Student: The target is a TetR family transcriptional regulator from Lysobacter, and the binder is a nanobody.

Target sequence: MDAKDAFQEGQLTAMQWALLALIEASPSRDSICATALRGVAAHDERYRQSDHSPAVREEFLKGLHTVADLLFAPRGNT

Starting design: QVQLQESGGGLVQAGGSLRLSCAASGITFSMKTLAWYRQTPGKQRERIAIIGNGDITYYVDSVKGRFTISRDDAKNTMYLQMNSLIPEDTAVYYCNLIRTVRGVLLQFWGRGTQVTVSS

How does this design sit on the target?

Tutor: Every structure and binding effect we discuss is computed, not measured. Numbering runs sequentially along each chain, without an antibody scheme. In the binder's CDR1, Thr33 lies against target Asp69. In CDR2, Ile56 rests on target Thr13, Gln16 and Leu70, and Tyr58 on target Leu20 and Glu24. In CDR3, Thr100 hydrogen-bonds to target His65 and Asp69. Beyond these helical contacts, framework Tyr37 and Arg47 hydrogen-bond to the backbone of a target loop. This design is the first template, meaning the best so far, from which each mutant is made.

Student: What does Ile56Gly + Arg102Thr do?

Tutor: Predicted affinity falls. Glycine removes the side chain that meets target Leu70, while threonine replaces a CDR3 arginine lying against target Asp44 and the like-charged Arg48. No reliable pose emerges, and the substitutions' effects cannot be separated.

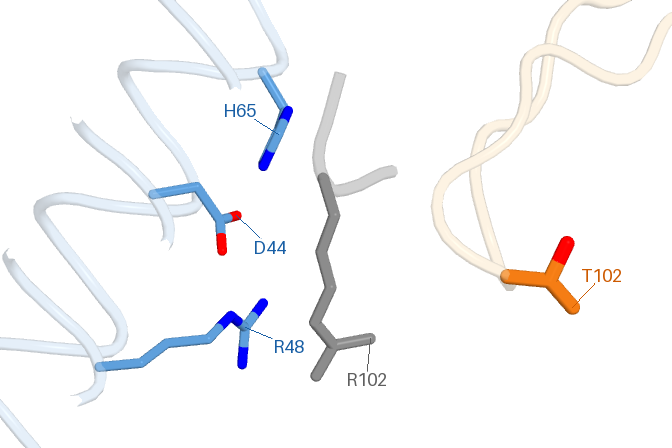
Arg102Thr overlaid on the template pose near target Asp44, Arg48 and His65, with the old side chain gray, the new one orange and target residues blue. Dashes in these pictures mark polar contacts in a single prediction; the text counts only contacts that most of the models share.

Student: And Thr33Ile?

Tutor: It scores below the template. Besides touching target Asp69, Thr33 hydrogen-bonds to the backbone of target Leu70. Isoleucine lacks the hydroxyl and adds bulk, which may crowd the site, though its placement is uncertain.

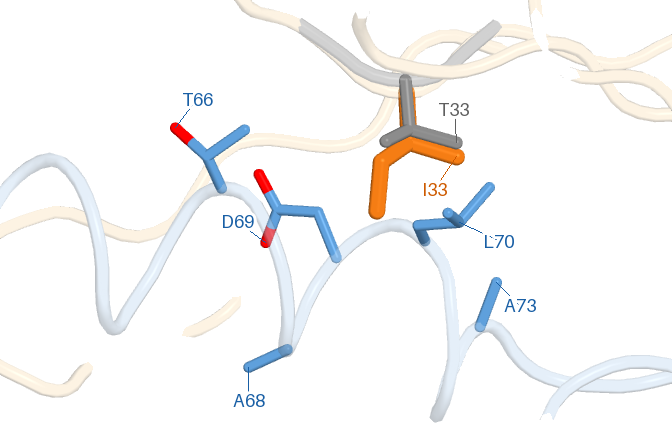
Thr33Ile overlaid on the template pose near target Asp69 and Leu70.

Student: What about Gly54Asn?

Tutor: Predicted affinity rises sharply, and this becomes the template. The CDR2 glycine has no steady contact, whereas asparagine's amide can reach out, and Asn54 hydrogen-bonds to target Gln16. Elsewhere, binder Arg47 gains a backbone hydrogen bond and packing with target Arg75, and binder Ile50 meets target Leu70, although binder Arg102 stops packing against target Asp44. The new bond may help settle the whole interface.

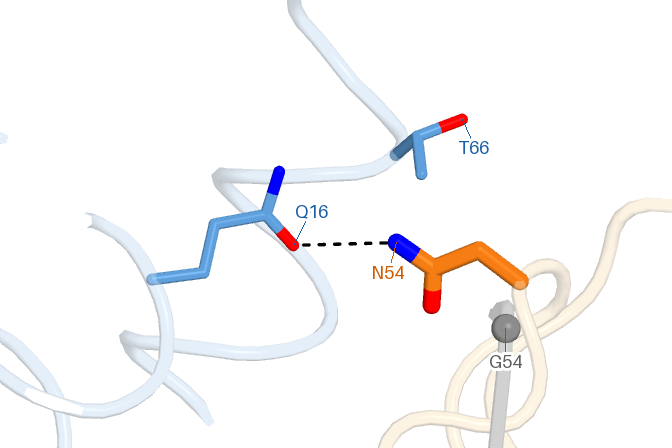
Gly54Asn with target Gln16 and Thr66.

Student: How does Leu105Tyr + Leu106Glu fare in CDR3?

Tutor: The predicted effect is negative. Leu105 sits against target Leu37 and Phe72. Tyrosine keeps those contacts, packs more widely and hydrogen-bonds to the target backbone at Ala68, Phe72 and Ala73. Position 106 has no steady contact either way. However, binder Ile98 loses target Asp69, and binder Arg102 loses a salt bridge to target Glu45, so losses elsewhere may outweigh the local gains.

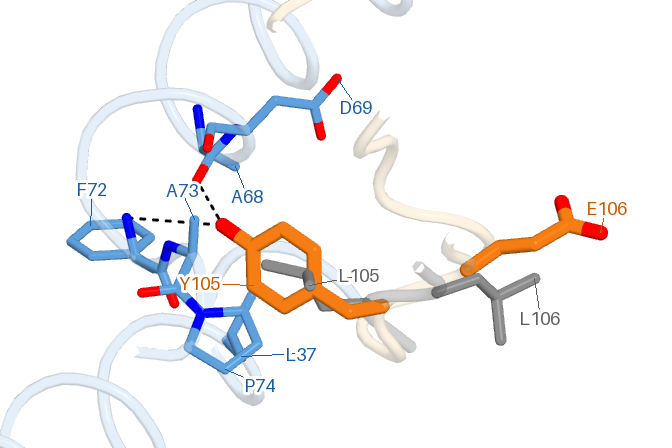
Leu105Tyr + Leu106Glu with target Leu37, Ala68, Phe72 and Ala73.

Student: And Ile56Leu?

Tutor: It scores far below the template. Ile56 nestles among target Thr13, Gln16, Trp17 and Leu70, while the mutant cannot be placed confidently. Leucine is similarly large and hydrophobic but branches differently, suggesting that shape matters here.

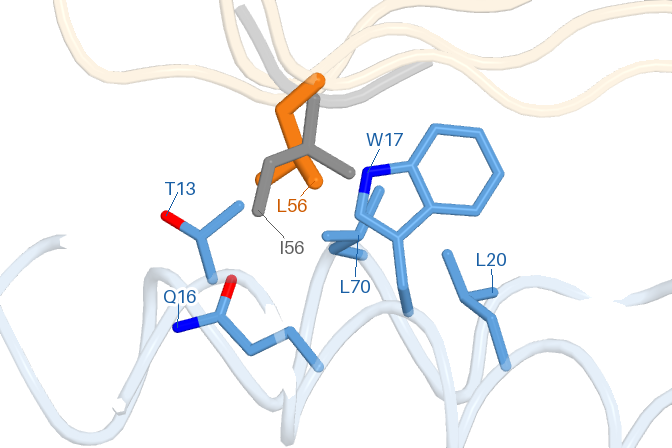
Ile56Leu overlaid on the template pose near target Thr13, Gln16, Trp17 and Leu70.

Student: What happens with Asn53Ser + Asn54Gly?

Tutor: Predicted affinity falls steeply, with no dependable pose. These CDR2 asparagines hydrogen-bond to target Thr66 and Gln16, respectively. Restoring Gly54 undoes the earlier gain and could explain the fall, leaving serine's share unknown.

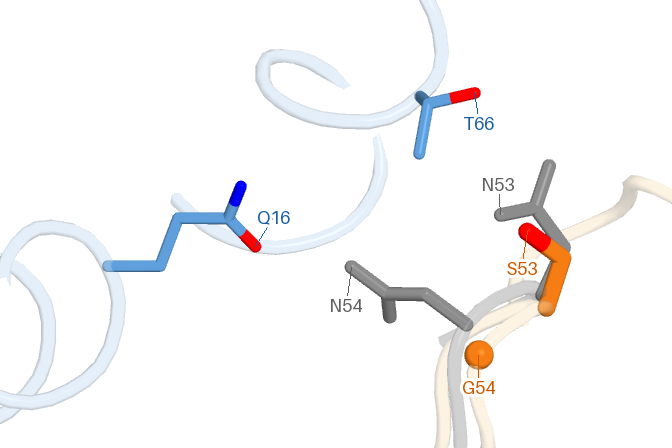
Asn53Ser + Asn54Gly overlaid on the template pose near target Gln16 and Thr66.

Student: What about Ile50Phe?

Tutor: It is expected to reduce affinity greatly. Ile50, in CDR2, makes a hydrophobic contact with target Leu70. The mutant's pose is uncertain, but a rigid aromatic ring may be too large there.

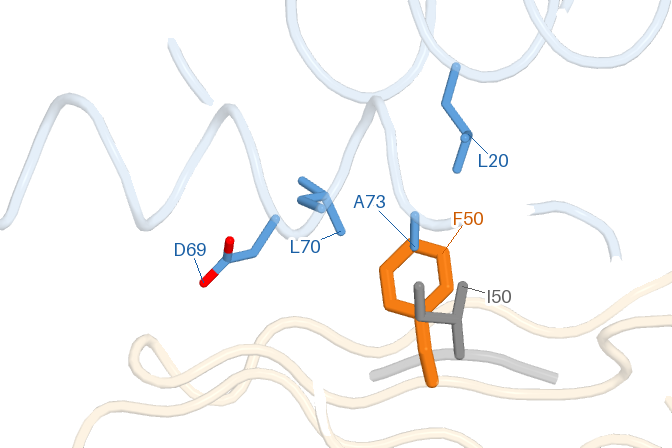
Ile50Phe with target Leu20, Asp69, Leu70 and Ala73.

Student: And Thr57Tyr?

Tutor: The predicted effect is strongly negative. Thr57, also in CDR2, only grazes target Trp17, and the mutant has no convincing pose. The contacts do not explain so large a loss.

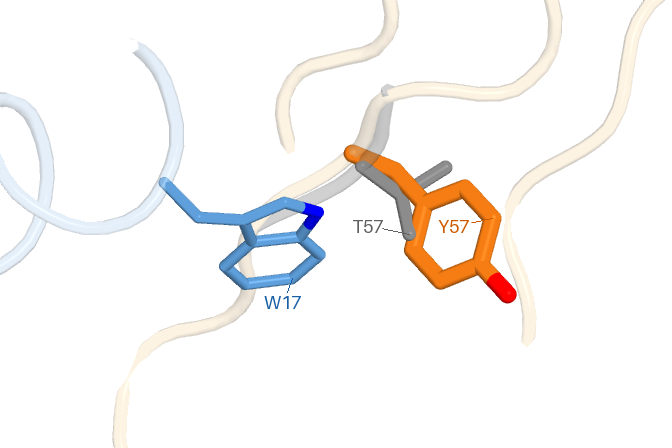
Thr57Tyr overlaid on the template pose near target Trp17.

Student: How about Ile56Pro + Leu105Ser?

Tutor: This mutant scores far below the template. It replaces hydrophobic side chains that meet target Trp17 and Leu70 from CDR2, and target Leu37 and Phe72 from CDR3. Either loss could matter, and the new contacts are unresolved.

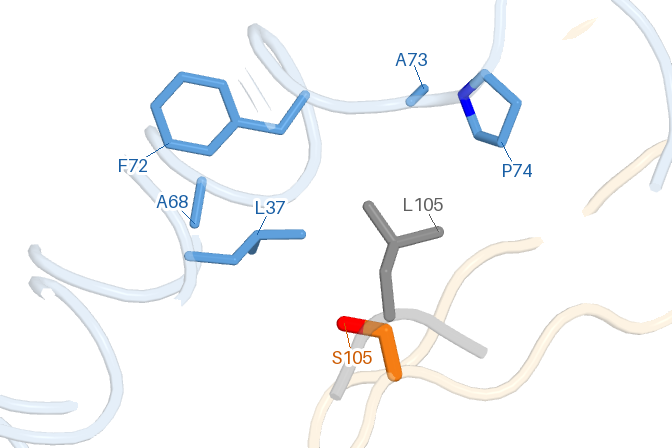
Leu105Ser overlaid on the template pose near target Leu37 and Phe72.

Student: And Thr57Tyr + Arg102Lys?

Tutor: Predicted affinity falls a long way. Lysine keeps the charge with which Arg102 pairs with target Glu45, but no trustworthy pose shows whether that bridge survives. Thr57Tyr does badly alone, so this says little about lysine.

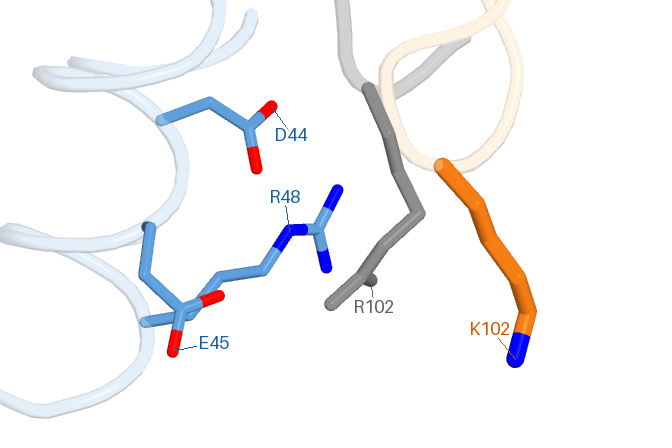
Arg102Lys overlaid on the template pose near target Asp44, Glu45 and Arg48.

Student: What does Ile56Pro do alone?

Tutor: It is expected to reduce affinity severely, even with Leu105 intact. Its placement is unclear, but proline restricts the backbone and probably cannot reproduce isoleucine's fit against target Trp17 and Leu70.

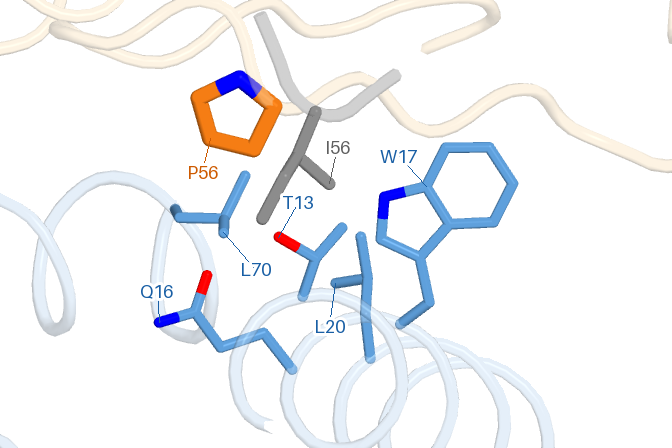
Ile56Pro with target Thr13, Gln16, Trp17 and Leu70.

Student: And Thr33Leu?

Tutor: It scores far below the template. Threonine rests against target Asp69, whereas the leucine mutant finds no clear pose. Together with Thr33Ile, this suggests limited room.

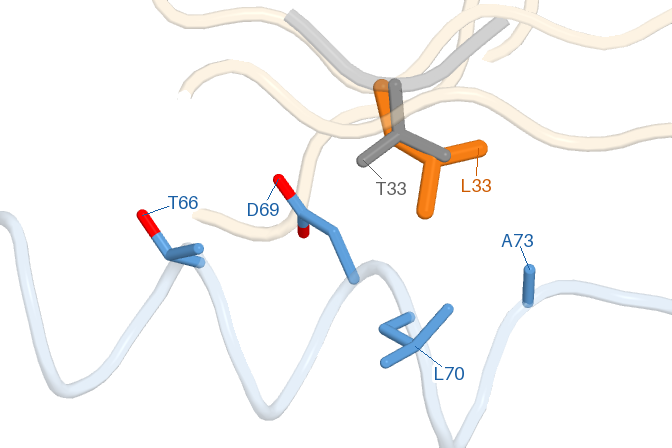
Thr33Leu with target Thr66, Asp69, Leu70 and Ala73.

Student: What about Ile50Tyr?

Tutor: Predicted affinity falls sharply, and the pose is unreliable. Tyrosine shares phenylalanine's ring, supporting the inference that aromatic bulk fits poorly where isoleucine meets target Leu70.

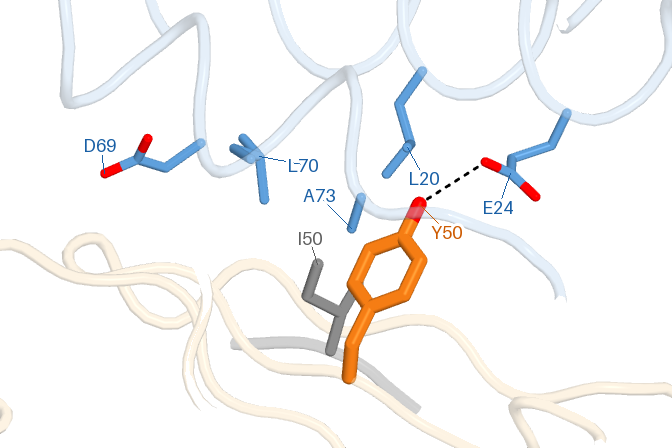
Ile50Tyr with target Leu20, Glu24 and Leu70.

Student: How does Thr33Ala + Leu106Glu fare?

Tutor: The predicted effect is positive, and both substitutions enter the template. Ala33 still touches target Asp69, and position 106 still lacks a steady contact. Binder Thr100 and Arg102 gain packing against target Ala68 and Asp44, respectively, while binder Asn53 loses its hydrogen bond to target Thr66. Alanine fits the idea of a cramped site, but neither substitution appears alone, so neither earns the credit.

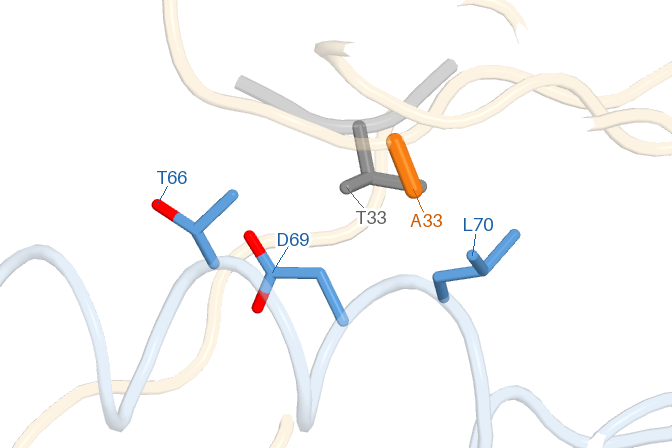
Thr33Ala with target Thr66, Asp69 and Leu70.

Student: And Gly103Val?

Tutor: It is expected to reduce affinity. This CDR3 glycine lightly brushes target Leu37, Val40, Ala41 and His65. Valine settles against Ala41, but binder Arg102 loses its packing against target Asp44. Perhaps the added side chain shifts a loop that needs glycine's flexibility.

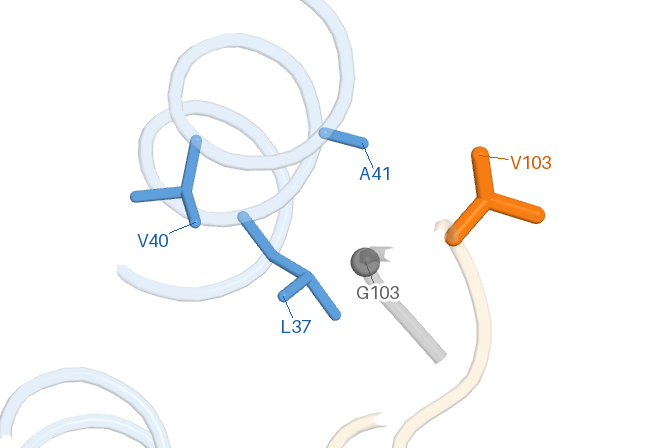
Gly103Val with target Leu37, Val40 and Ala41.

Student: What about Val101Thr?

Tutor: It scores above the template and is carried forward. The substitution swaps a methyl for a hydroxyl in CDR3, yet both residues merely skim target His65, so the contacts leave the gain unexplained.

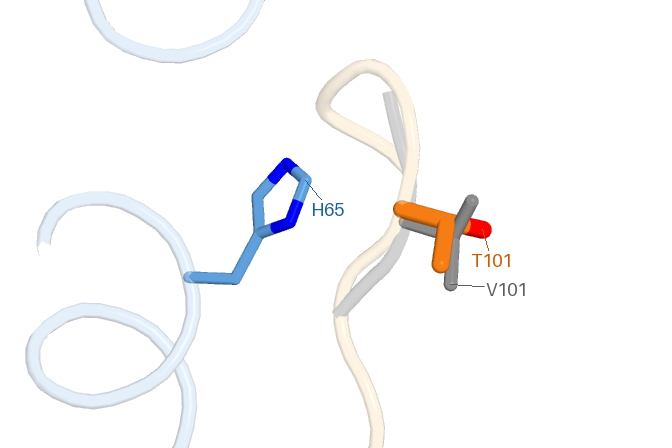
Val101Thr with target His65.

Student: Which design is best overall?

Tutor: The one carrying Thr33Ala + Gly54Asn + Val101Thr + Leu106Glu. It scores far above the starting design, and its interface is predicted with confidence.

Final design: QVQLQESGGGLVQAGGSLRLSCAASGITFSMKALAWYRQTPGKQRERIAIIGNNDITYYVDSVKGRFTISRDDAKNTMYLQMNSLIPEDTAVYYCNLIRTTRGVLEQFWGRGTQVTVSS

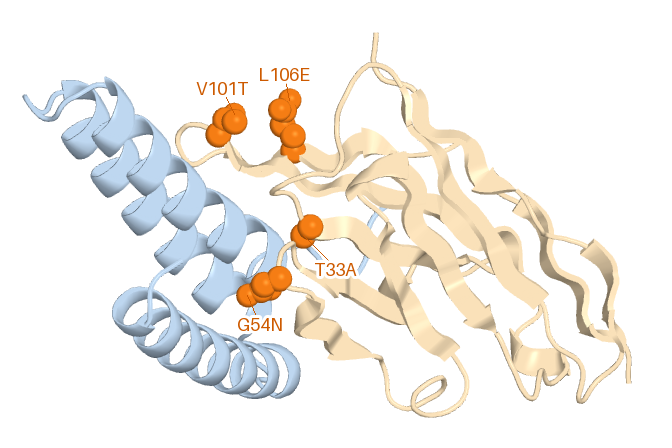
The whole final complex, with the target pale blue, the binder pale orange and side chains that differ from the start as orange spheres.

Student: So what does this target want from a binder?

Tutor: In CDR2, the predictions favor asparagine at 54 to hydrogen-bond with target Gln16, and isoleucines at 50 and 56 against the hydrophobic surface around target Leu70. They also favor glycine at binder position 103, threonine at 101 and probably a small side chain at 33.

Other modelled contacts come from binder residues never varied here. Thr100 hydrogen-bonds to target His65 and Asp69, Tyr58 covers target Leu20, and Tyr37 and Arg47 hold the target loop around Pro74, with Arg47 also forming a salt bridge to target Glu24.

The predictions argue against aromatic rings at binder position 50, tyrosine at 57, larger aliphatic side chains at 33, and replacing Ile56, even with leucine. They lean toward keeping Leu105 against target Phe72, since extra contacts at one position need not improve the interface as a whole.